The binder covers a mostly β-strand surface of a lipocalin family protein from Lutimonas, where hydrophobic side chains lie among acidic ones.

Target sequence: MKKIKYMLIMFVALTTAVSCTDDGTDDVNPIIGTWVLSESAEGIEISLEATFHENNKGTMVATVSFAGESASENSSFSWSTEGDQLTMTMEGETEVSTYLIVGNKLTITDDEGEITVLTRA

The starting binder is a nanobody: QVQLQESGGGLVQAGGSLRLSCAASGHTSSILIVGWFRQAPGKEREFVGAISWIGGSTSYADSVKDRFTISRDNAKNTVYLEMNNLKPEDTAVYYCAAISFNPWRLLRGVPFDYWGQGTQVTVSS

Predicted complex (target, then binder):
Amino acid sequence: MKKIKYMLIMFVALTTAVSCTDDGTDDVNPIIGTWVLSESAEGIEISLEATFHENNKGTMVATVSFAGESASENSSFSWSTEGDQLTMTMEGETEVSTYLIVGNKLTITDDEGEITVLTRA
Amino acid sequence: QVQLQESGGGLVQAGGSLRLSCAASGHTSSILIVGWFRQAPGKEREFVGAISWIGGSTSYADSVKDRFTISRDNAKNTVYLEMNNLKPEDTAVYYCAAISFNPWRLLRGVPFDYWGQGTQVTVSS
């Protein structure tokens, strides 16, 4: 079985410390927002939107398109972060992953080393 | 989880016909698309065609267009591949595969995540 692998190796050594201390809001977790992933093969298009909300809840919308038909399904999840760890619970299952945000990219690496890259919407 | 099982393979003369079955079990309500693939000895696995699980729309690879038909029996949770006017070049192991709504699998970008074990089709001249 052939796996589709995207090797995205981006090493940016950036020592910029920018603090915005006067906006009067709680610290905003950078994972909050909407992240998208799209794949296409054999005339089948899959798009995924994952929205992380401030209340540690999230929604995921998946759309599959094929032969002029499309279907979408919503899923709910909960999440938390600690350091570089992302904990997500969906469908009664909990997984802990390593995550990294660089620019508009969210990279999630699961405990088996599988890598997913999403782009900020 | 979804399980897939192919059946109906065998030996057939060129010009003949054969129908393969792909029986789905488990959480079949989550299935979106069932695809057929084949792999001949020494070749890469190639796409044959697919059917939308609910809507029944189909698409086919150019090499089998007009000779192969994919259909679904709603009552049996079974997808068929009807192969007509078979050629020796159609000799391969045939696999069915499914795409489902599984948010963990879709988050990982793995579209065809469930596969059968395959069934051999041999077309003699």

Both chains are numbered sequentially, without an antibody numbering scheme. All structures and outcomes here are computed rather than measured, and real binding may differ. Each variant is made from, and compared with, the best design so far, called the incumbent.

The binder's A50, in CDR2, rests against the target's F66. Does A50S make the binder stick better?

Prediction: No, it makes binding worse. Serine still meets F66, but the binder's S57 loses its backbone hydrogen bond to target E69. A hydroxyl probably suits this aromatic neighbour less well than a plain methyl group.

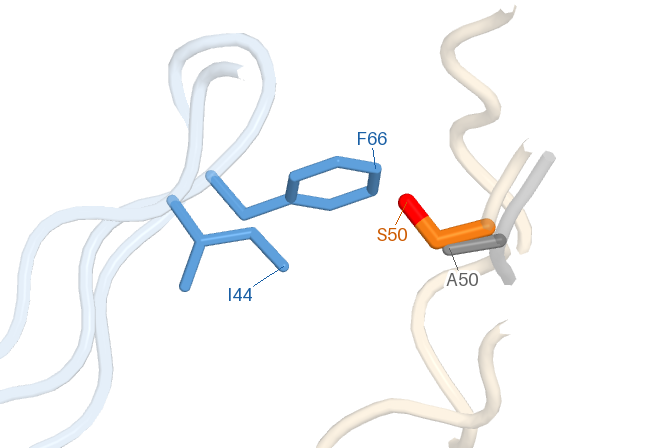
A50S beside target I44 and F66, with the old side chain gray, the new one orange and target residues blue. Throughout, dashed lines are the polar contacts of just the one model drawn; the discussion ignores those that don't recur across predictions.

In the binder's CDR3, G109 only grazes target E39. How does G109F look for binding?

Prediction: Unremarkable, with binding about the same. The ring reaches target L37 and E39, yet these contacts bring no clear benefit, and glycine stays.

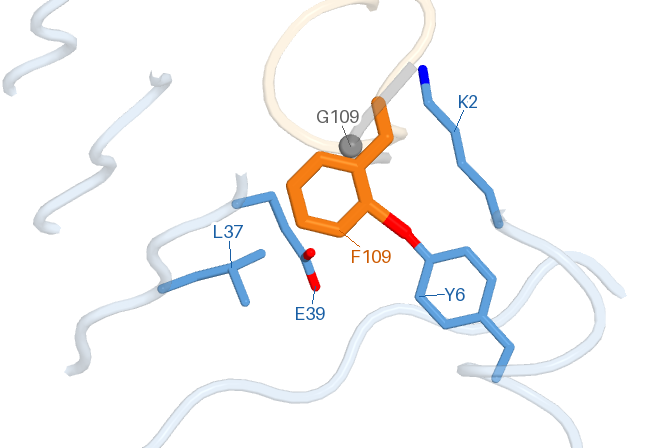
G109F with target L37 and E39.

The binder's F112, also in CDR3, lies against target I44. Is F112K favourable or unfavourable for binding?

Prediction: Strongly unfavourable. The model cannot place this variant on the target with confidence, so its contacts cannot be read. Putting a charge where a ring met a hydrophobic side chain is a plausible cause.

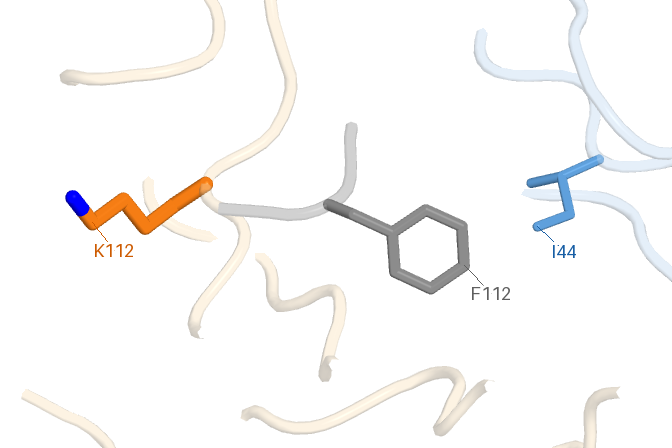
F112K laid onto the earlier design's pose, with target I44.

Next door, the binder's P111 makes only glancing contact with target I46. Would P111F strengthen the grip?

Prediction: Yes, it strengthens binding. Phenylalanine settles against target E39 and I46, although the binder's F101 loses touch with target A71 and S72. The ring probably covers hydrophobic surface that proline left underused. P111F is carried forward in the new incumbent.

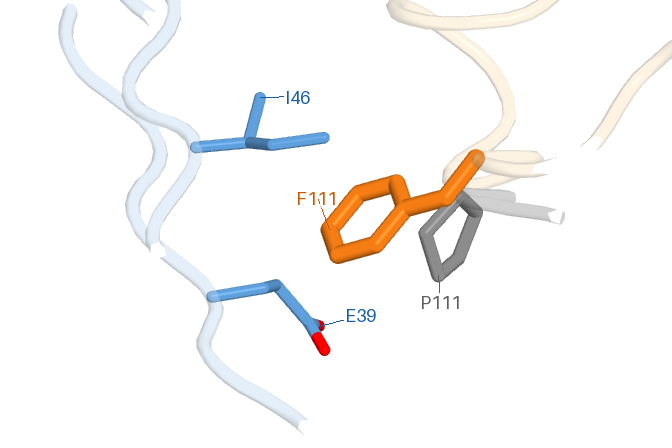
P111F with target E39 and I46.

The binder's W104, in CDR3, contacts target M88, T89, M90, E93 and E95 and hydrogen-bonds to the M90 backbone. Does W104F improve binding?

Prediction: No, binding gets worse. Phenylalanine keeps these neighbours except T89, but it has no ring NH to donate and the hydrogen bond disappears. The binder's P103 also leaves target S75. Both the bond and tryptophan's broader face probably matter.

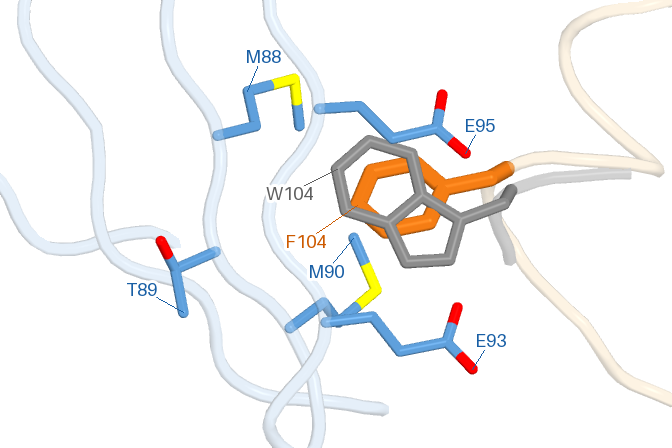
W104F with target M88, T89, M90, E93 and E95.

With F111 now beside it, the binder's F112 still rests on target I44. How does F112K look in this setting?

Prediction: Very poor, with binding deteriorating sharply. Lysine finds no stable contact and the binder shifts. Its V110 now meets target L48, among other new contacts, but W104 loses target M88 and the hydrogen bond to M90. The neighbouring ring evidently cannot make up for the one removed.

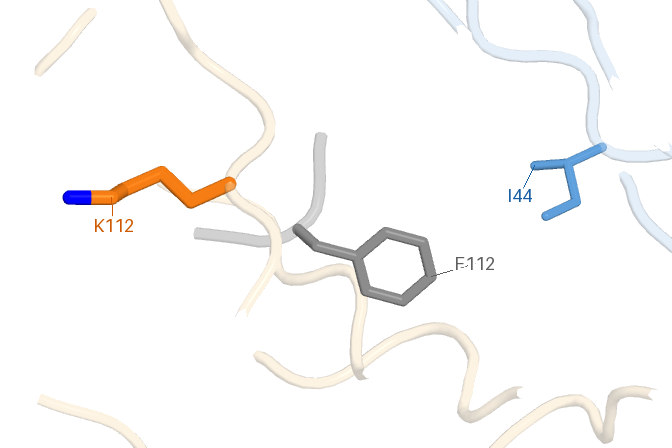
F112K with target I44.

The binder's I99, in CDR3, touches target I44. Is I99M favourable or unfavourable?

Prediction: Favourable for binding. Methionine keeps I44 and extends to target I46 and V64. The binder's F101 gains target V64 and A71, and its S52 gains F66, while its L107 loses M88 and L118. A longer, flexible side chain seems to fill this hydrophobic patch better than a branched one. The incumbent now carries P111F + I99M.

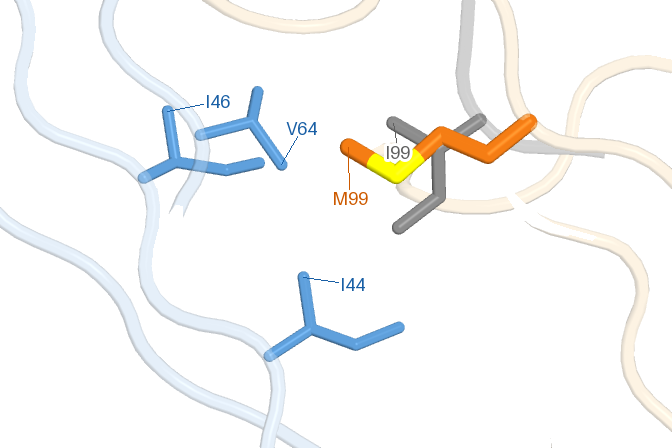
I99M with target I44, I46 and V64.

Would F112Y, which adds a hydroxyl to the binder's ring against target I44, strengthen the grip?

Prediction: No, binding stays roughly where it was. Tyrosine holds the same I44 contact, and the binder's L107 regains target L118. Set beside lysine, this suggests that the ring matters and the hydroxyl is merely tolerated. Phenylalanine stays.

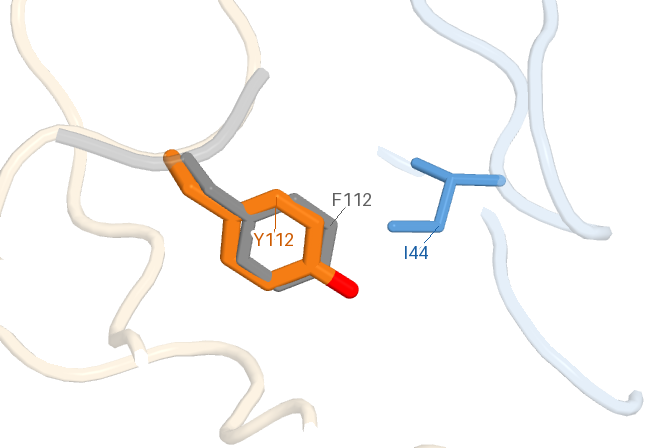
F112Y with target I44.

In the incumbent, F111 spreads across target E39, S40, A41, I44 and I46. Does F111N make the binder stick better?

Prediction: No, it makes binding far worse. Asparagine holds no consistent contact and the binder moves. Its V110 takes up target E39 and I46, but M99 and F101 both lose target V64, and F101 loses A62 as well. A small polar amide is probably a poor cover for the target's isoleucines.

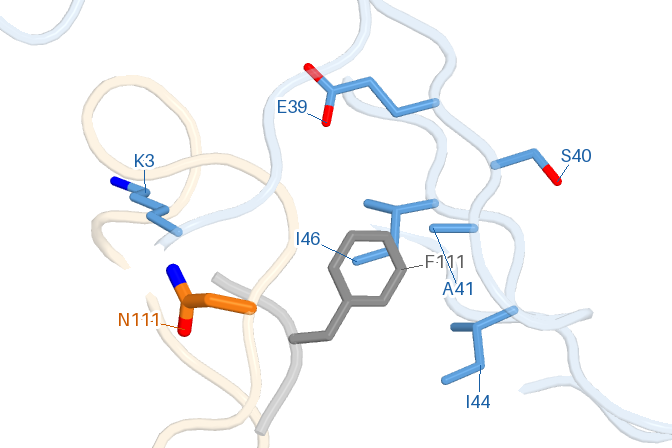
F111N with target E39, S40, A41, I44 and I46.

The binder's I51, in CDR2, just brushes target F66. How does I51V look?

Prediction: Unremarkable, with binding essentially unchanged. Valine is equally peripheral, which may explain why trimming the side chain matters little. A new backbone hydrogen bond from the binder's G55 to target E69 brings no clear gain, and isoleucine stays.

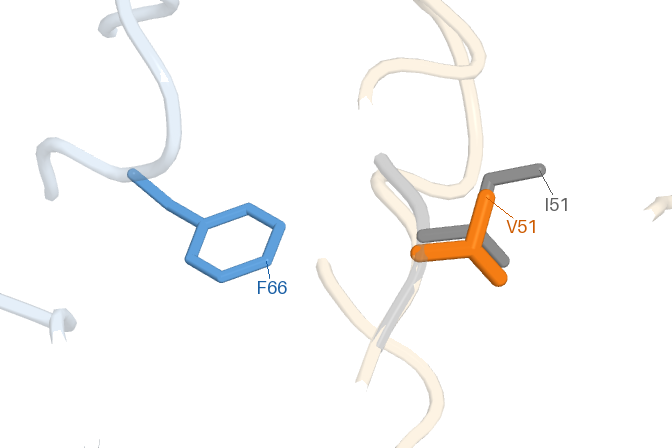
I51V with target F66.

The incumbent's W104 sits against target M88, M90, E93 and E95, still bonded to the M90 backbone. With M99 present, is W104F favourable or unfavourable?

Prediction: Unfavourable for binding. Phenylalanine keeps those neighbours and adds T89, but again lacks the hydrogen bond. The binder's P103 trades target S75 and E91 for M60. Touching the same residues seems insufficient without tryptophan's shape and NH.

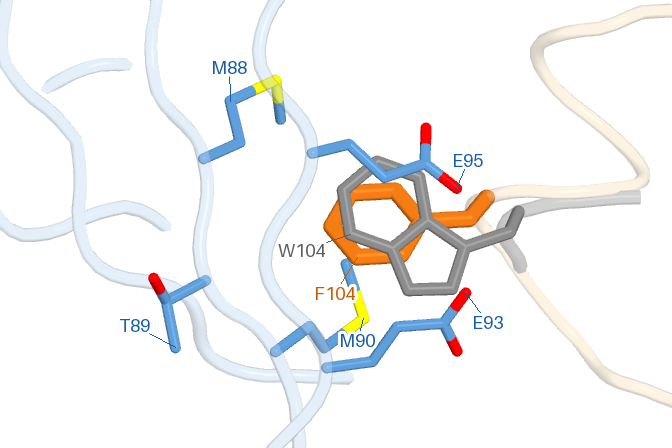
W104F with target M88, T89, M90, E93 and E95.

Would W104M, a flexible chain in place of the binder's ring against target M88, M90, E93 and E95, strengthen the grip?

Prediction: No, it weakens the grip greatly. Methionine loses E93 and the hydrogen bond to M90, and the binder's P103 again leaves target S75 and E91. Since phenylalanine costs less, a flat aromatic face probably has value apart from the bond.

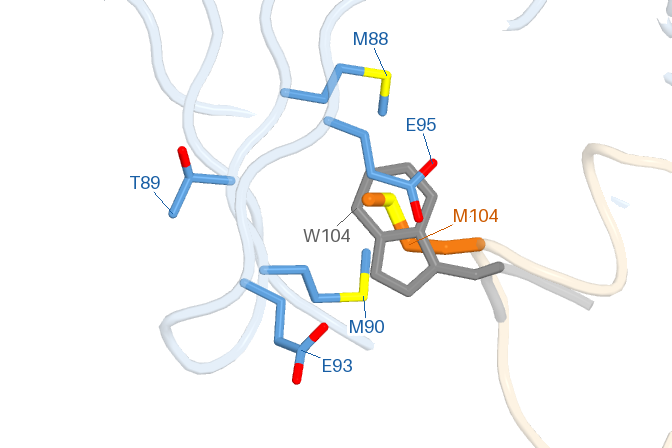
W104M with target M88, T89, M90, E93 and E95.

In CDR1, the binder's I33 touches target I44 and F66. Does I33G improve binding?

Prediction: No, binding becomes much worse. Glycine makes no lasting contact. The binder's F111 loses target S40 and I44, and its S59 exchanges F66 for a hydrogen bond to the target's E42 backbone. Removing the side chain probably leaves a gap in the hydrophobic cluster and may loosen the loop.

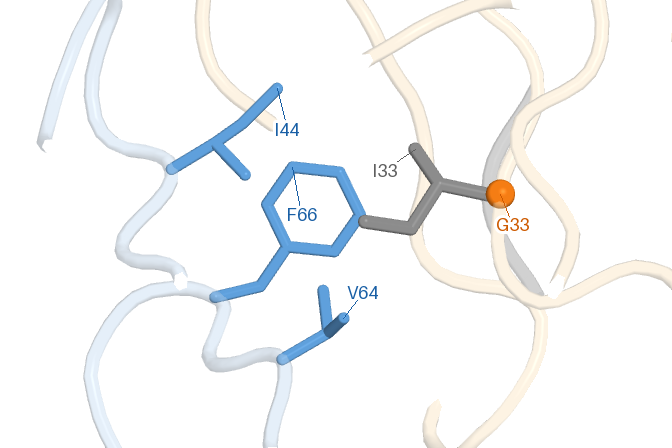
I33G with target I44, V64 and F66.

How does W104I look, with a branched side chain replacing the binder's tryptophan at target M88, M90, E93 and E95?

Prediction: Very poor, as binding falls steeply. Isoleucine reaches only M90 and E95 and makes no hydrogen bond. As with methionine, being hydrophobic appears not to be enough here.

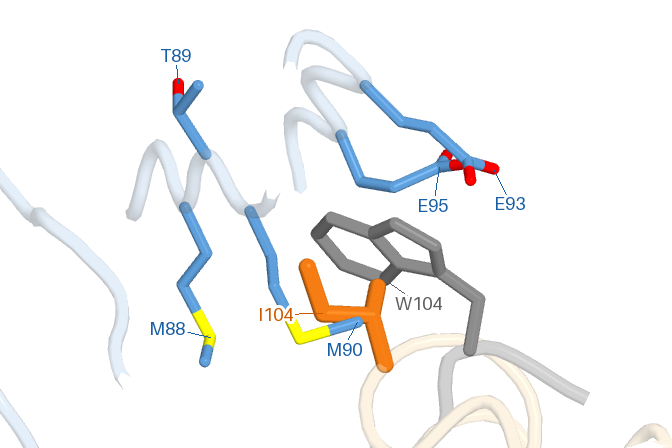
W104I with target M88, T89, M90, E93 and E95.

The binder's L106, in CDR3, leans on target I46. Is L106M favourable or unfavourable?

Prediction: Favourable for binding. Methionine retains I46 and adds target L48. The binder's L107 gains target L118, while its P103 loses S75. As at position 99, extra reach into a hydrophobic patch is the likely benefit. L106M joins the incumbent.

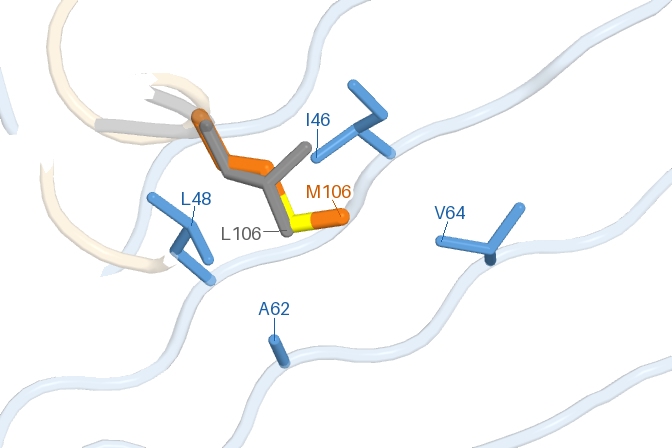
L106M with target I46, L48, A62 and V64.

The binder's L32, in CDR1, sits against target V64. Would L32A strengthen the grip?

Prediction: No, it weakens the grip. Alanine scarcely reaches V64. The binder's I33 picks up that contact, but its S52 loses target F66 and its F101 loses A62. Leucine's bulk probably helps keep the surrounding side chains seated.

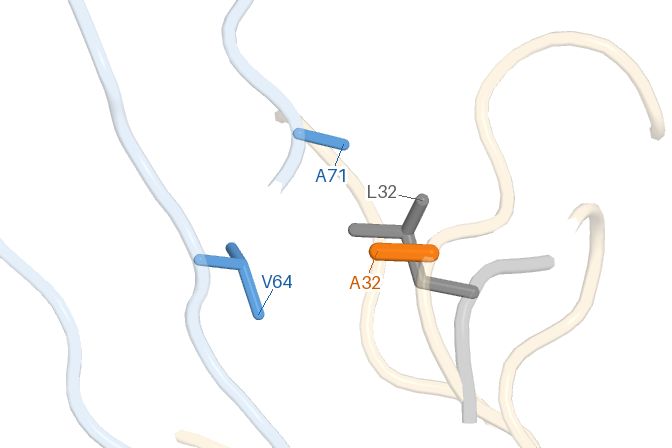
L32A with target V64 and A71.

In CDR3, the binder's L107 contacts target L48, T116 and L118, and forms a backbone hydrogen bond with T116. Does L107V make the binder stick better?

Prediction: No, it makes binding far worse. Valine keeps L48, T116 and the bond, but falls short of L118. The binder's W104 also loses its hydrogen bond to target M90. Branching close to the backbone may disturb the loop that positions the tryptophan.

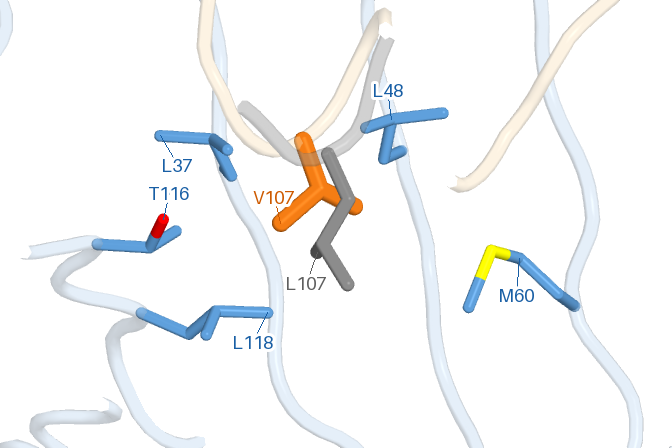
L107V with target L48, T116 and L118.

How does L107S look, with a small polar residue replacing the binder's leucine at target L48, T116 and L118?

Prediction: Poor, with binding deteriorating, though less than with valine. Serine retains only the backbone hydrogen bond to T116, while the binder's W104 keeps its M90 bond and adds one to target E93. Lost hydrophobic contact probably costs both variants, but size alone cannot explain their order. Serine may simply disturb the loop less.

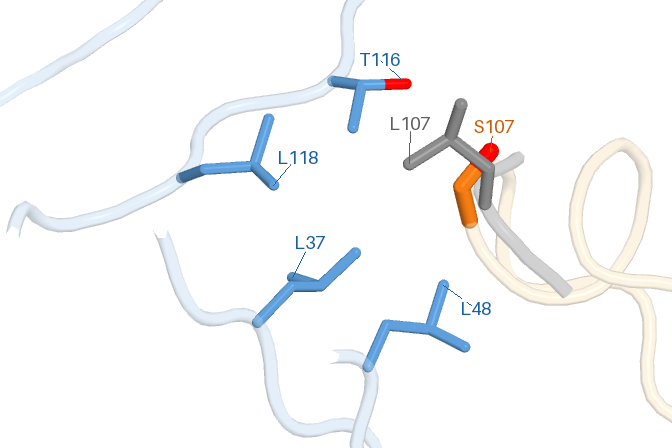
L107S with target L37, L48, T116 and L118.

The best design overall carries I99M + L106M + P111F, all in CDR3. It is predicted to bind far better than the starting nanobody, with a confidently modelled interface.

Final sequence: QVQLQESGGGLVQAGGSLRLSCAASGHTSSILIVGWFRQAPGKEREFVGAISWIGGSTSYADSVKDRFTISRDNAKNTVYLEMNNLKPEDTAVYYCAAMSFNPWRMLRGVFFDYWGQGTQVTVSS

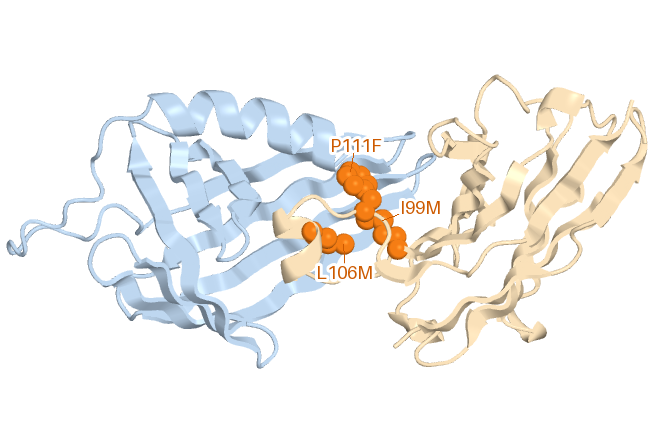
The whole final complex, with the target pale blue, the binder pale orange and the side chains that differ from the start as orange spheres.

What does this target want from a binder? The predictions favour thorough hydrophobic coverage of its I44, I46, L48, V64 and F66. On the binder, that means methionine at 99 and 106, phenylalanine at 111, phenylalanine or tyrosine at 112, and the aliphatic side chains of L32, I33 and A50. They also favour tryptophan at 104, with its broad ring and hydrogen bond to the target's M90 backbone, and leucine at 107, reaching target L48 and L118.

The final model also has the binder's F101 across target A62, V64 and A71 to E73, its S52 and S57 hydrogen-bonded to E69, and its R108 in salt bridges with E95 and D110. No variant changes these residues, so their importance is untested.

The predictions argue against shrinking binder residues 32, 33, 104 or 107, and against serine at 50, asparagine at 111 or lysine at 112, however acidic the target is overall. The changes tried at 51 and 109 make little predicted difference. The computed gains come from positions already at the hydrophobic patch, where a longer or broader nonpolar side chain can cover more of it.